# Reshaping a nanobody's interface with thioredoxin

The starting design was a 122-residue nanobody directed at thioredoxin, a small redox protein. Binding effects in this document, like the structures behind them, were computed and not measured.

Target sequence: MSSDLPVVVDFWAPWCGPCKQFAPIFEMVAAPFAERARFVKANTQNETVLGQRYNIRSIPTIAIFHHEQELARVSGAMSPQQLHKWLEEVLGGVGW

Starting nanobody: QVQLVESGGGLVQAGGSLRLSCAASGRTVSIQFIGWFRQAPGKERDIVAAIILIGAEIYYADSVKGRFTISRDNAKNTVYLQMNSLKPEDTAVYYCNAWTYDESKNSADISWGQGTQVTVSS

The predicted pose of the binder on its target:
Amino acid sequence: MSSDLPVVVDFWAPWCGPCKQFAPIFEMVAAPFAERARFVKANTQNETVLGQRYNIRSIPTIAIFHHEQELARVSGAMSPQQLHKWLEEVLGGVGW
Amino acid sequence: QVQLVESGGGLVQAGGSLRLSCAASGRTVSIQFIGWFRQAPGKERDIVAAIILIGAEIYYADSVKGRFTISRDNAKNTVYLQMNSLKPEDTAVYYCNAWTYDESKNSADISWGQGTQVTVSS
């Protein structure tokens, strides 16, 4: 089912310069992974509960969850190449 | 990367006023966002007011608009929250919060103060 896929979350805020520069990169890199993961964005300014619940202390933070477990997280705006490589490492290393 | 110290909390009757201060130190030139959050007993921390430093944009939660004013004194690296027409529902611990740019990670990193109690009696 679709709920069985890993979820890649971009934690961000509208005032955050690095987050705004990263947003198009996140969207562009999501396309080749569309059948392997769901990609969502979490606005930590308007949804402060989300930032607190996941202990987000740096933005952007990109985290991957599967079966209610956090598999990995990385903070800071990445290049397209960095994000693609990281997604392959995390998603390709397990039988999803 | 910055340290934040709040002061100015206390006990006040409904309808009264308080002014909170948040003194910032450390790498204050890197601050991108600075403001106030509050947490009532048993509730989540909610944003109250904030200054987004690029463009001097100011945000207020709907529940405080017209009653609270955020301002800053750059010479003192201090942000103020003037709270007027206080109501019992404004009772909470008020936290100063800042996000600073970290060039090594290309990120904005959070800092919190320790909080100051505001109690509004009816």

Numbering is sequential along each chain, not by an antibody scheme. The nanobody's Q32 and F33 in CDR1, I52 in CDR2, and W99 and A108 in CDR3 gathered around target W15. Further CDR3 contacts reached target P18, R57, S58, I59 and A77, including backbone hydrogen bonds from N106, A108 and I110. Framework residues F37, E44 and R45 met the target helix carrying T48, V49 and Q52.

Each round made substitutions in the current lead, initially the starting design, and was judged against it. Substituted positions always belong to the nanobody, and the residues they touch to the target.

## Around target W15 and I59

Round 1 tried I52E+I110F. I52 had rested on target W15, while I110 lay against R57 and shared a backbone hydrogen bond with it. The predicted effect was strongly negative. No reliable pose emerged, so neither the new charge nor the larger ring could be singled out.

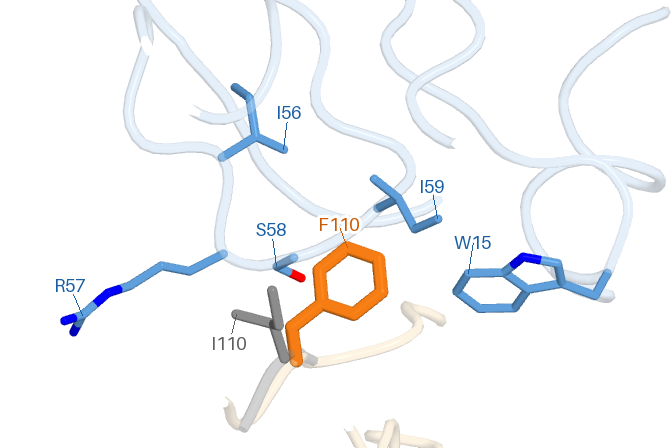
I110F near target W15, R57 and I59, with the old side chain in gray, the new one in orange and target residues in blue. Throughout, dashed lines are the polar contacts of just the one model drawn; the text goes by what most predictions agree on, which may be fewer bonds.

Round 2 made W99G, removing a CDR3 side chain that touched target W15, R57, S58 and I59. Predicted binding was greatly improved, and this became the current lead. G99 only grazed W15, but nanobody I110 now reached W15 and I59, and framework I47 met target Q45. The nanobody's R45 lost its bond to Q52, and N106 its contact with P18. The tryptophan had probably kept its neighbours from settling against the target.

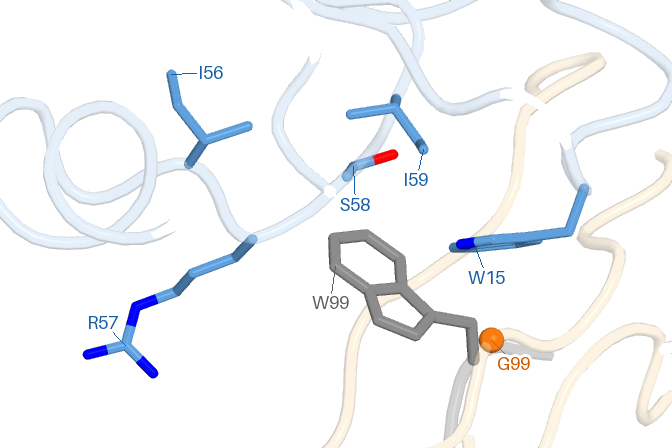
W99G beside target W15 and the I56 to I59 stretch.

In round 3 came A108T+I110F. A108 had touched target W15 and hydrogen-bonded to I59 through the backbone, and I110 lay on W15, R57 and I59. The variant was predicted to bind far worse. Its placement was uncertain, though both substitutions added bulk near W15, making crowding a plausible cause.

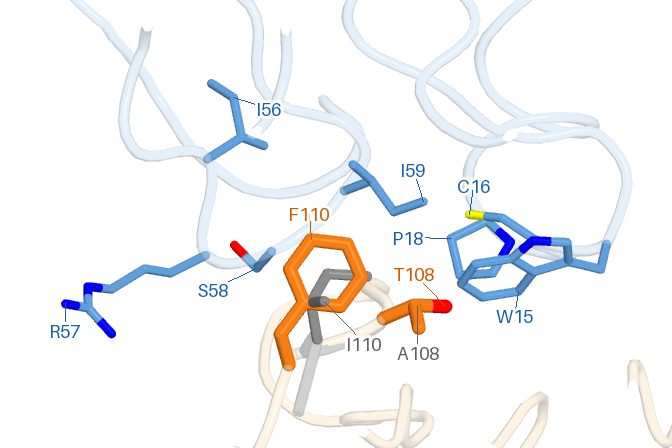
A108T+I110F among target W15, P18, R57 and I59.

Round 4 paired Q32E+I110V. Q32 had touched target W15 and hydrogen-bonded to the G17 backbone, while I110 still lay on W15, R57 and I59. Predicted binding was improved, and both substitutions were carried forward. V110 kept all of isoleucine's partners with one carbon fewer, whereas E32 only brushed W15 through P18. Valine may have fitted more easily, but the two effects could not be separated.

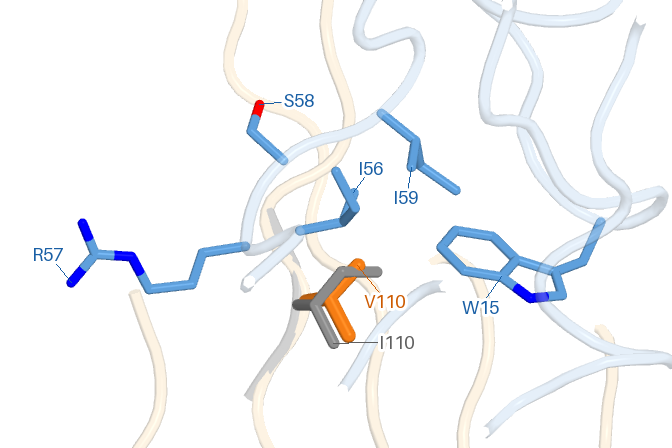
I110V against target W15, R57 and I59.

## CDR3 along target S58 and its neighbours

Round 5 combined I52E+S107L+D109E. I52 had touched target W15, and S107 and D109 had each hydrogen-bonded to S58. The predicted effect was positive, making this the current lead. E52 stayed on W15, L107 spread across S58, S75 and G76, and E109 made only faint contact with R57 and S58. Leucine's broader packing may have outweighed the lost hydrogen bonds, although the gain belonged to the set as a whole.

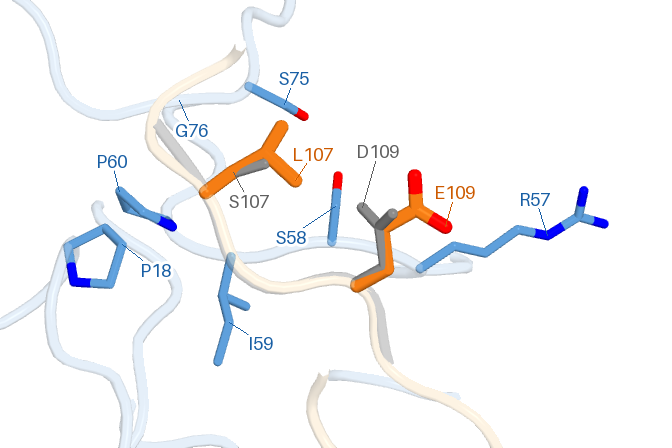
S107L+D109E near target R57, S58, S75 and G76.

Round 6 introduced F33G+A108V+V110F at positions that all touched target W15, with A108 also bonded to I59 and V110 lying on R57 and I59. Predicted binding fell sharply. G33 scarcely reached W15, while V108 added C16 and P18, F110 added I56, and nanobody E52 formed a salt bridge with target K20. The new contacts apparently could not make up for a missing ring, added crowding, or both.

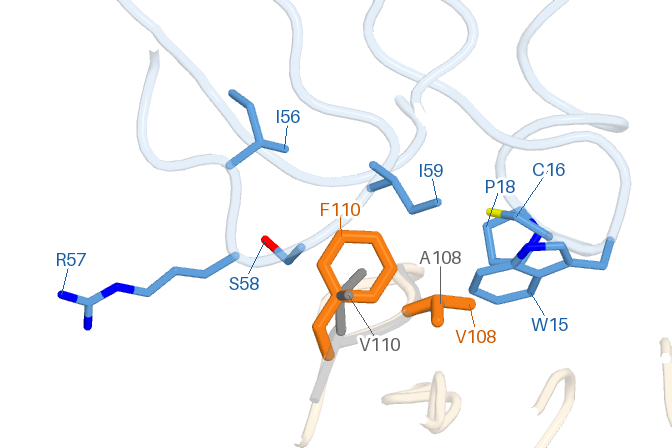
A108V+V110F with target W15, C16, P18, I56 and R57.

Round 7 tested E109D alone, at a residue that only skimmed target R57 and S58. This design was predicted to bind much worse. It had no dependable pose, and the old contacts did not explain the loss. Earlier leads had carried aspartate here, so its effect probably depended on the other round 5 substitutions.

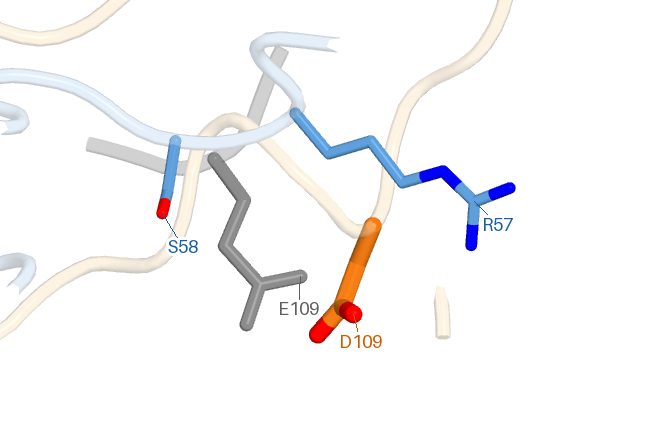
E109D near target R57 and S58, with the variant overlaid on the earlier design's pose.

Round 8 made N106F. The asparagine had hydrogen-bonded to target Q21 and lain against A77, backbone bonded to backbone. The predicted effect was heavily negative. The nanobody was modelled in a different pose, with F106 on target R38 and V40. Phenylalanine cannot make the side-chain bond to Q21, whose loss may have helped unseat the loop.

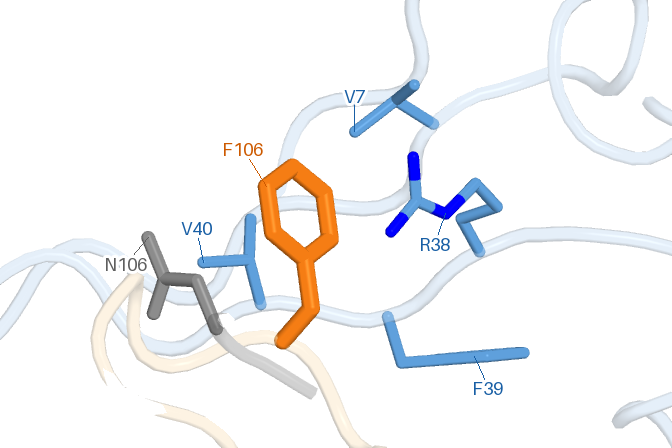
N106F with target V7, R38, F39 and V40, the earlier binder overlaid on the variant's pose.

## Positions 33 and 107

Round 9 tried F33M, replacing a CDR1 ring that lay on target W15. Predicted binding was greatly reduced. M33 still touched W15, so contact alone was not enough. A flexible methionine probably matched the flat indole less well than a rigid aromatic ring had.

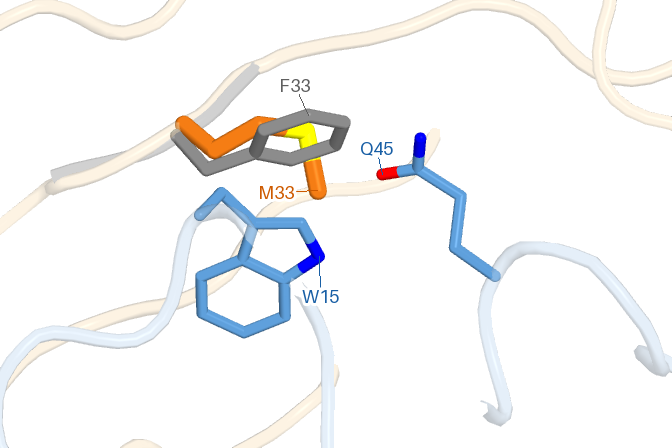
F33M beside target W15 and Q45.

Round 10 brought F33Y+L107F, where F33 had touched target W15 and L107 had covered S58, S75 and G76. The pair was predicted to bind far worse. Y33 kept W15 and reached Q45, but F107 lost S75. Nanobody N106 traded packing on A77 for packing on G76 and another hydrogen bond to the A77 backbone. Either the added hydroxyl or the larger residue at 107 could have disturbed the fit.

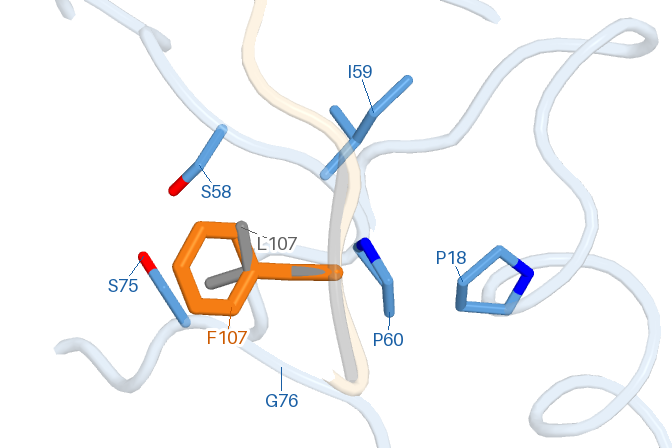
L107F near target S58, S75 and G76.

Round 11 made L107I, again at the leucine spanning target S58, S75 and G76. Predicted binding was reduced. I107 only brushed those residues, along with P18 and I59, and neighbouring N106 gained P18 but lost both its packing and its backbone bond at A77. Because the two side chains are isomers, shape was the likely cause: branching next to the backbone may have shifted the loop.

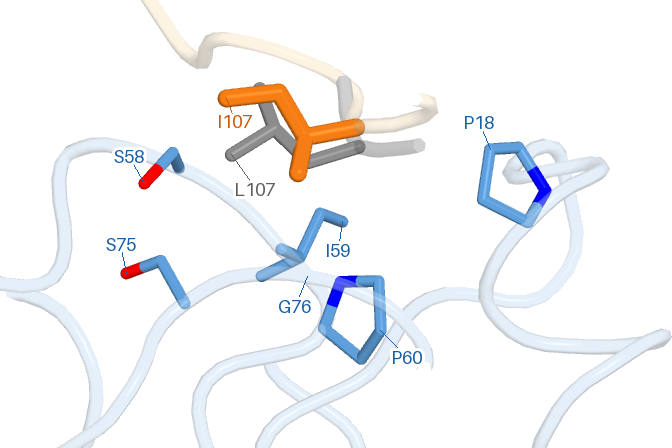
L107I among target P18, S58, I59, S75 and G76.

## Around target P18 and A77

Round 12 combined E32R+Y101S+L107K. E32 by now rested on target W15, Y101 on P18, and L107 on S58, S75 and G76. The predicted effect was strongly negative. R32 and S101 had no lasting target contact and K107 kept only G76, although nanobody F33 gained Q45. Packing thinned at every substituted site, and any of those losses could have mattered.

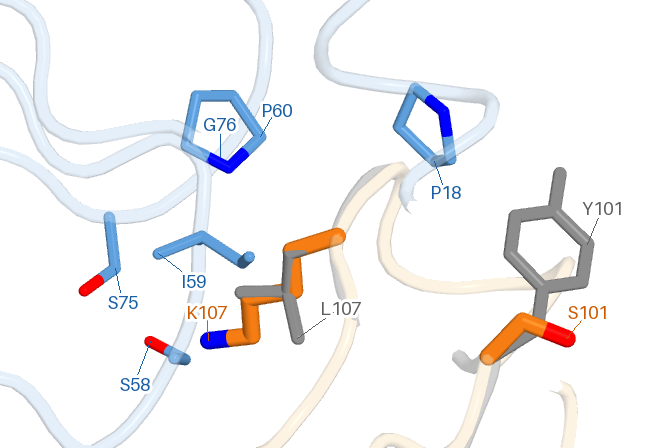
Y101S+L107K near target P18, S58, S75 and G76.

In round 13, E32D+N106R altered one residue lying on target W15 and another bonded to Q21 and A77. The variant was predicted to bind worse. D32 hardly reached W15. R106 held on to A77, adding a bond to its backbone and another to Q82, but gave up Q21. The shorter acid, the exchange of partners, or both may have been responsible.

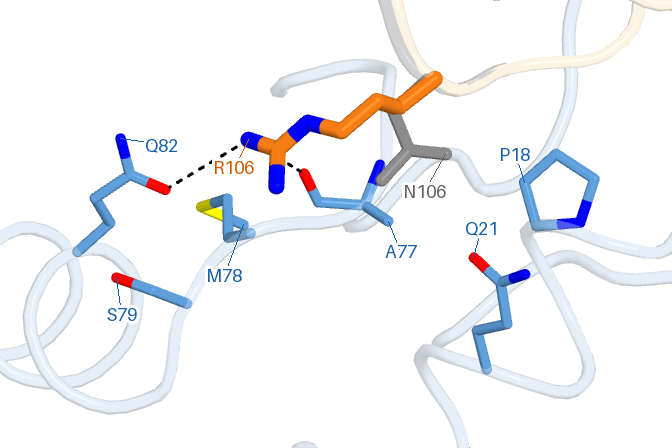
N106R with target P18, Q21, A77 and Q82.

## The side chains facing target W15

Round 14 tested F33I, exchanging the ring on target W15 for a branched aliphatic side chain. Predicted binding dropped steeply. No pose could be trusted, but together with F33M this suggested that hydrophobicity alone could not replace phenylalanine's flat face.

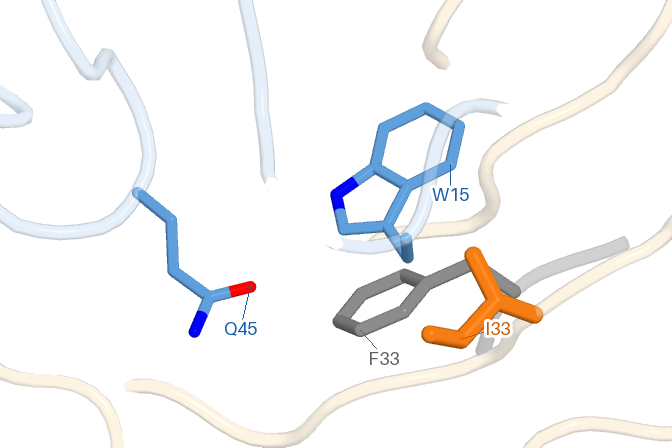
F33I near target W15 and Q45, with the variant overlaid on the earlier design's pose.

Round 15 tried F33V+G99L. F33 had lain on target W15, which G99 only grazed. The predicted effect was markedly negative. The modelled placement was unreliable, but the pair both removed the ring and refilled the space opened in round 2, and either might have hurt.

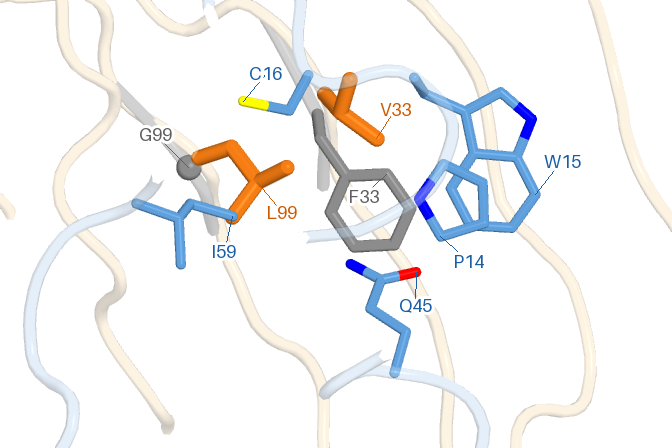
F33V+G99L near target P14, W15, Q45 and I59.

Round 16 made F33Y+G99F at the same positions, one firmly against target W15 and the other at its edge. This design was predicted to bind much worse. It too lacked a convincing pose. Keeping an aromatic residue at 33 was not sufficient, perhaps because of the hydroxyl or because F99 crowded the site as tryptophan seemed to have done.

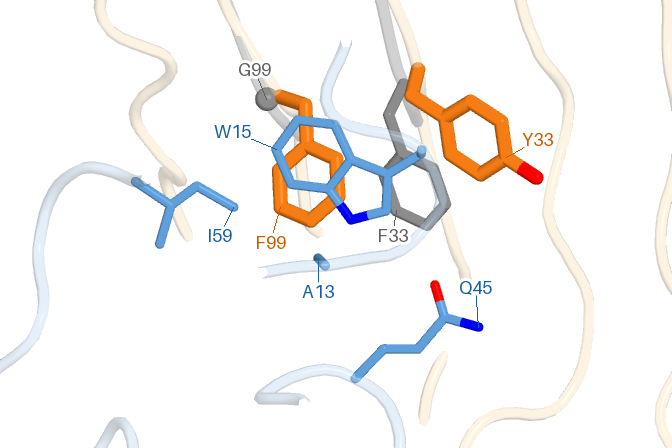
F33Y+G99F near target W15, Q45 and I59, with the variant overlaid on the earlier design's pose.

Round 17 made V110Y, replacing a valine that lay on target W15, R57 and I59. Predicted binding was greatly reduced. Y110 hydrogen-bonded to W15 and T44 and kept the backbone bond to R57, while nanobody F33 gained Q45 and A108 gained C16. However, nanobody R45 lost its bond to T48, and N106 came away from A77. The large ring probably pushed the nanobody out of register, which would also fit the designs containing F110.

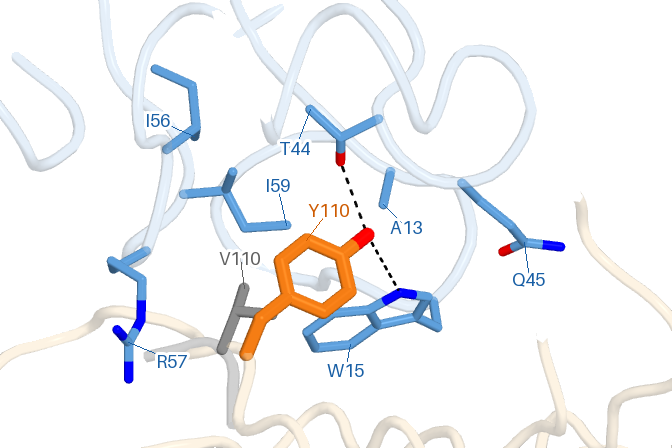
V110Y among target W15, T44, R57 and I59.

## Positions 101 to 109 of CDR3

Round 18 paired Y101I+N106W. Y101 had touched target P18, and N106 had bonded to Q21 and A77. The predicted effect was strongly negative. I101 stayed on P18 and W106 on A77, but the Q21 bond disappeared and nanobody V110 no longer packed against R57. Every replacement of N106 had lost Q21, suggesting that this bond mattered, though I101 may have contributed here.

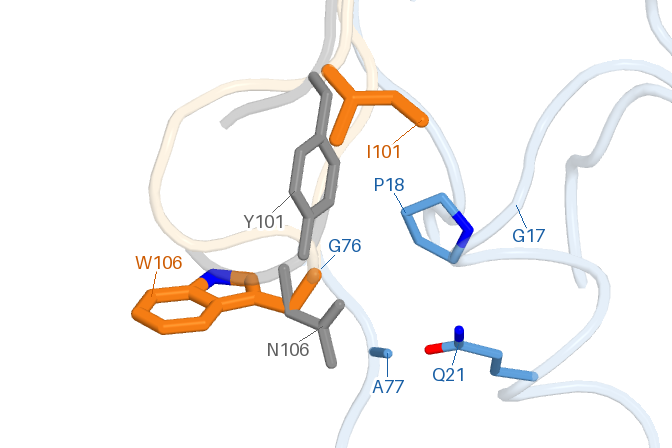
Y101I+N106W near target P18, Q21, G76 and A77.

Round 19 combined F33I+K105W+E109T. F33 had rested on target W15, while K105 lightly touched G76 and A77, and E109 skimmed R57 and S58. Predicted binding was far worse. The pose was uncertain, and since F33I alone had caused a large drop, little could be learned about the other two substitutions.

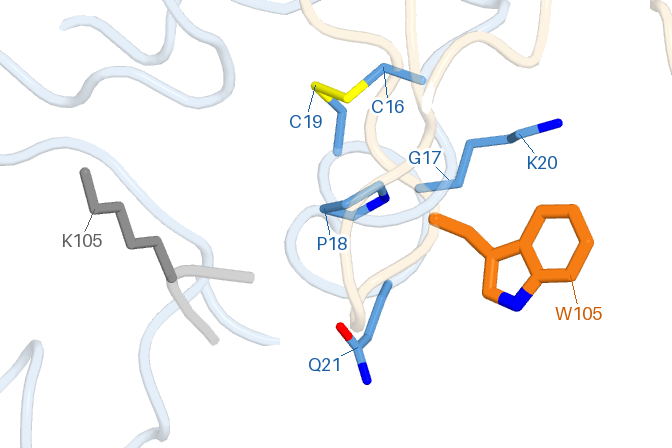
K105W with target C16 through Q21, the variant overlaid on the earlier design's pose.

## What this thioredoxin surface asks for

The best design overall came from round 5 and carried Q32E+I52E+W99G+S107L+D109E+I110V. It was predicted to bind far better than the starting nanobody, with a confidently modelled interface.

Final nanobody: QVQLVESGGGLVQAGGSLRLSCAASGRTVSIEFIGWFRQAPGKERDIVAAIELIGAEIYYADSVKGRFTISRDNAKNTVYLQMNSLKPEDTAVYYCNAGTYDESKNLAEVSWGQGTQVTVSS

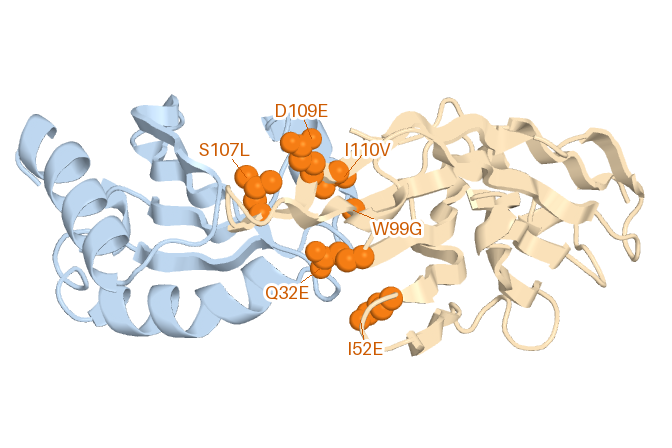
The whole final complex, with the target in pale blue, the nanobody in pale orange and side chains that differ from the start as orange spheres.

The predictions favored a close but uncrowded fit around target W15: phenylalanine at nanobody position 33, glycine at 99, alanine at 108 and a compact aliphatic residue such as valine at 110. Glutamates at 32 and 52 also touched W15, though their benefit was never isolated.

Along CDR3, they favored keeping the backbone bonds from N106, A108 and V110 to target A77, I59 and R57. Asparagine at 106 also supplied the bond to Q21, leucine at 107 suited the patch formed by S58, S75 and G76, and Y101 covered P18. In this setting, glutamate was preferred to aspartate at 109 despite its faint contacts. Framework F37, R45 and I47 completed the interface at target Q45 and T48.

The predictions argued against removing the ring at 33, putting large side chains at 99 or 110, and swapping leucine for isoleucine at 107. Extra contacts did not pay when they came at the cost of the loop's hold on target Q21 or A77.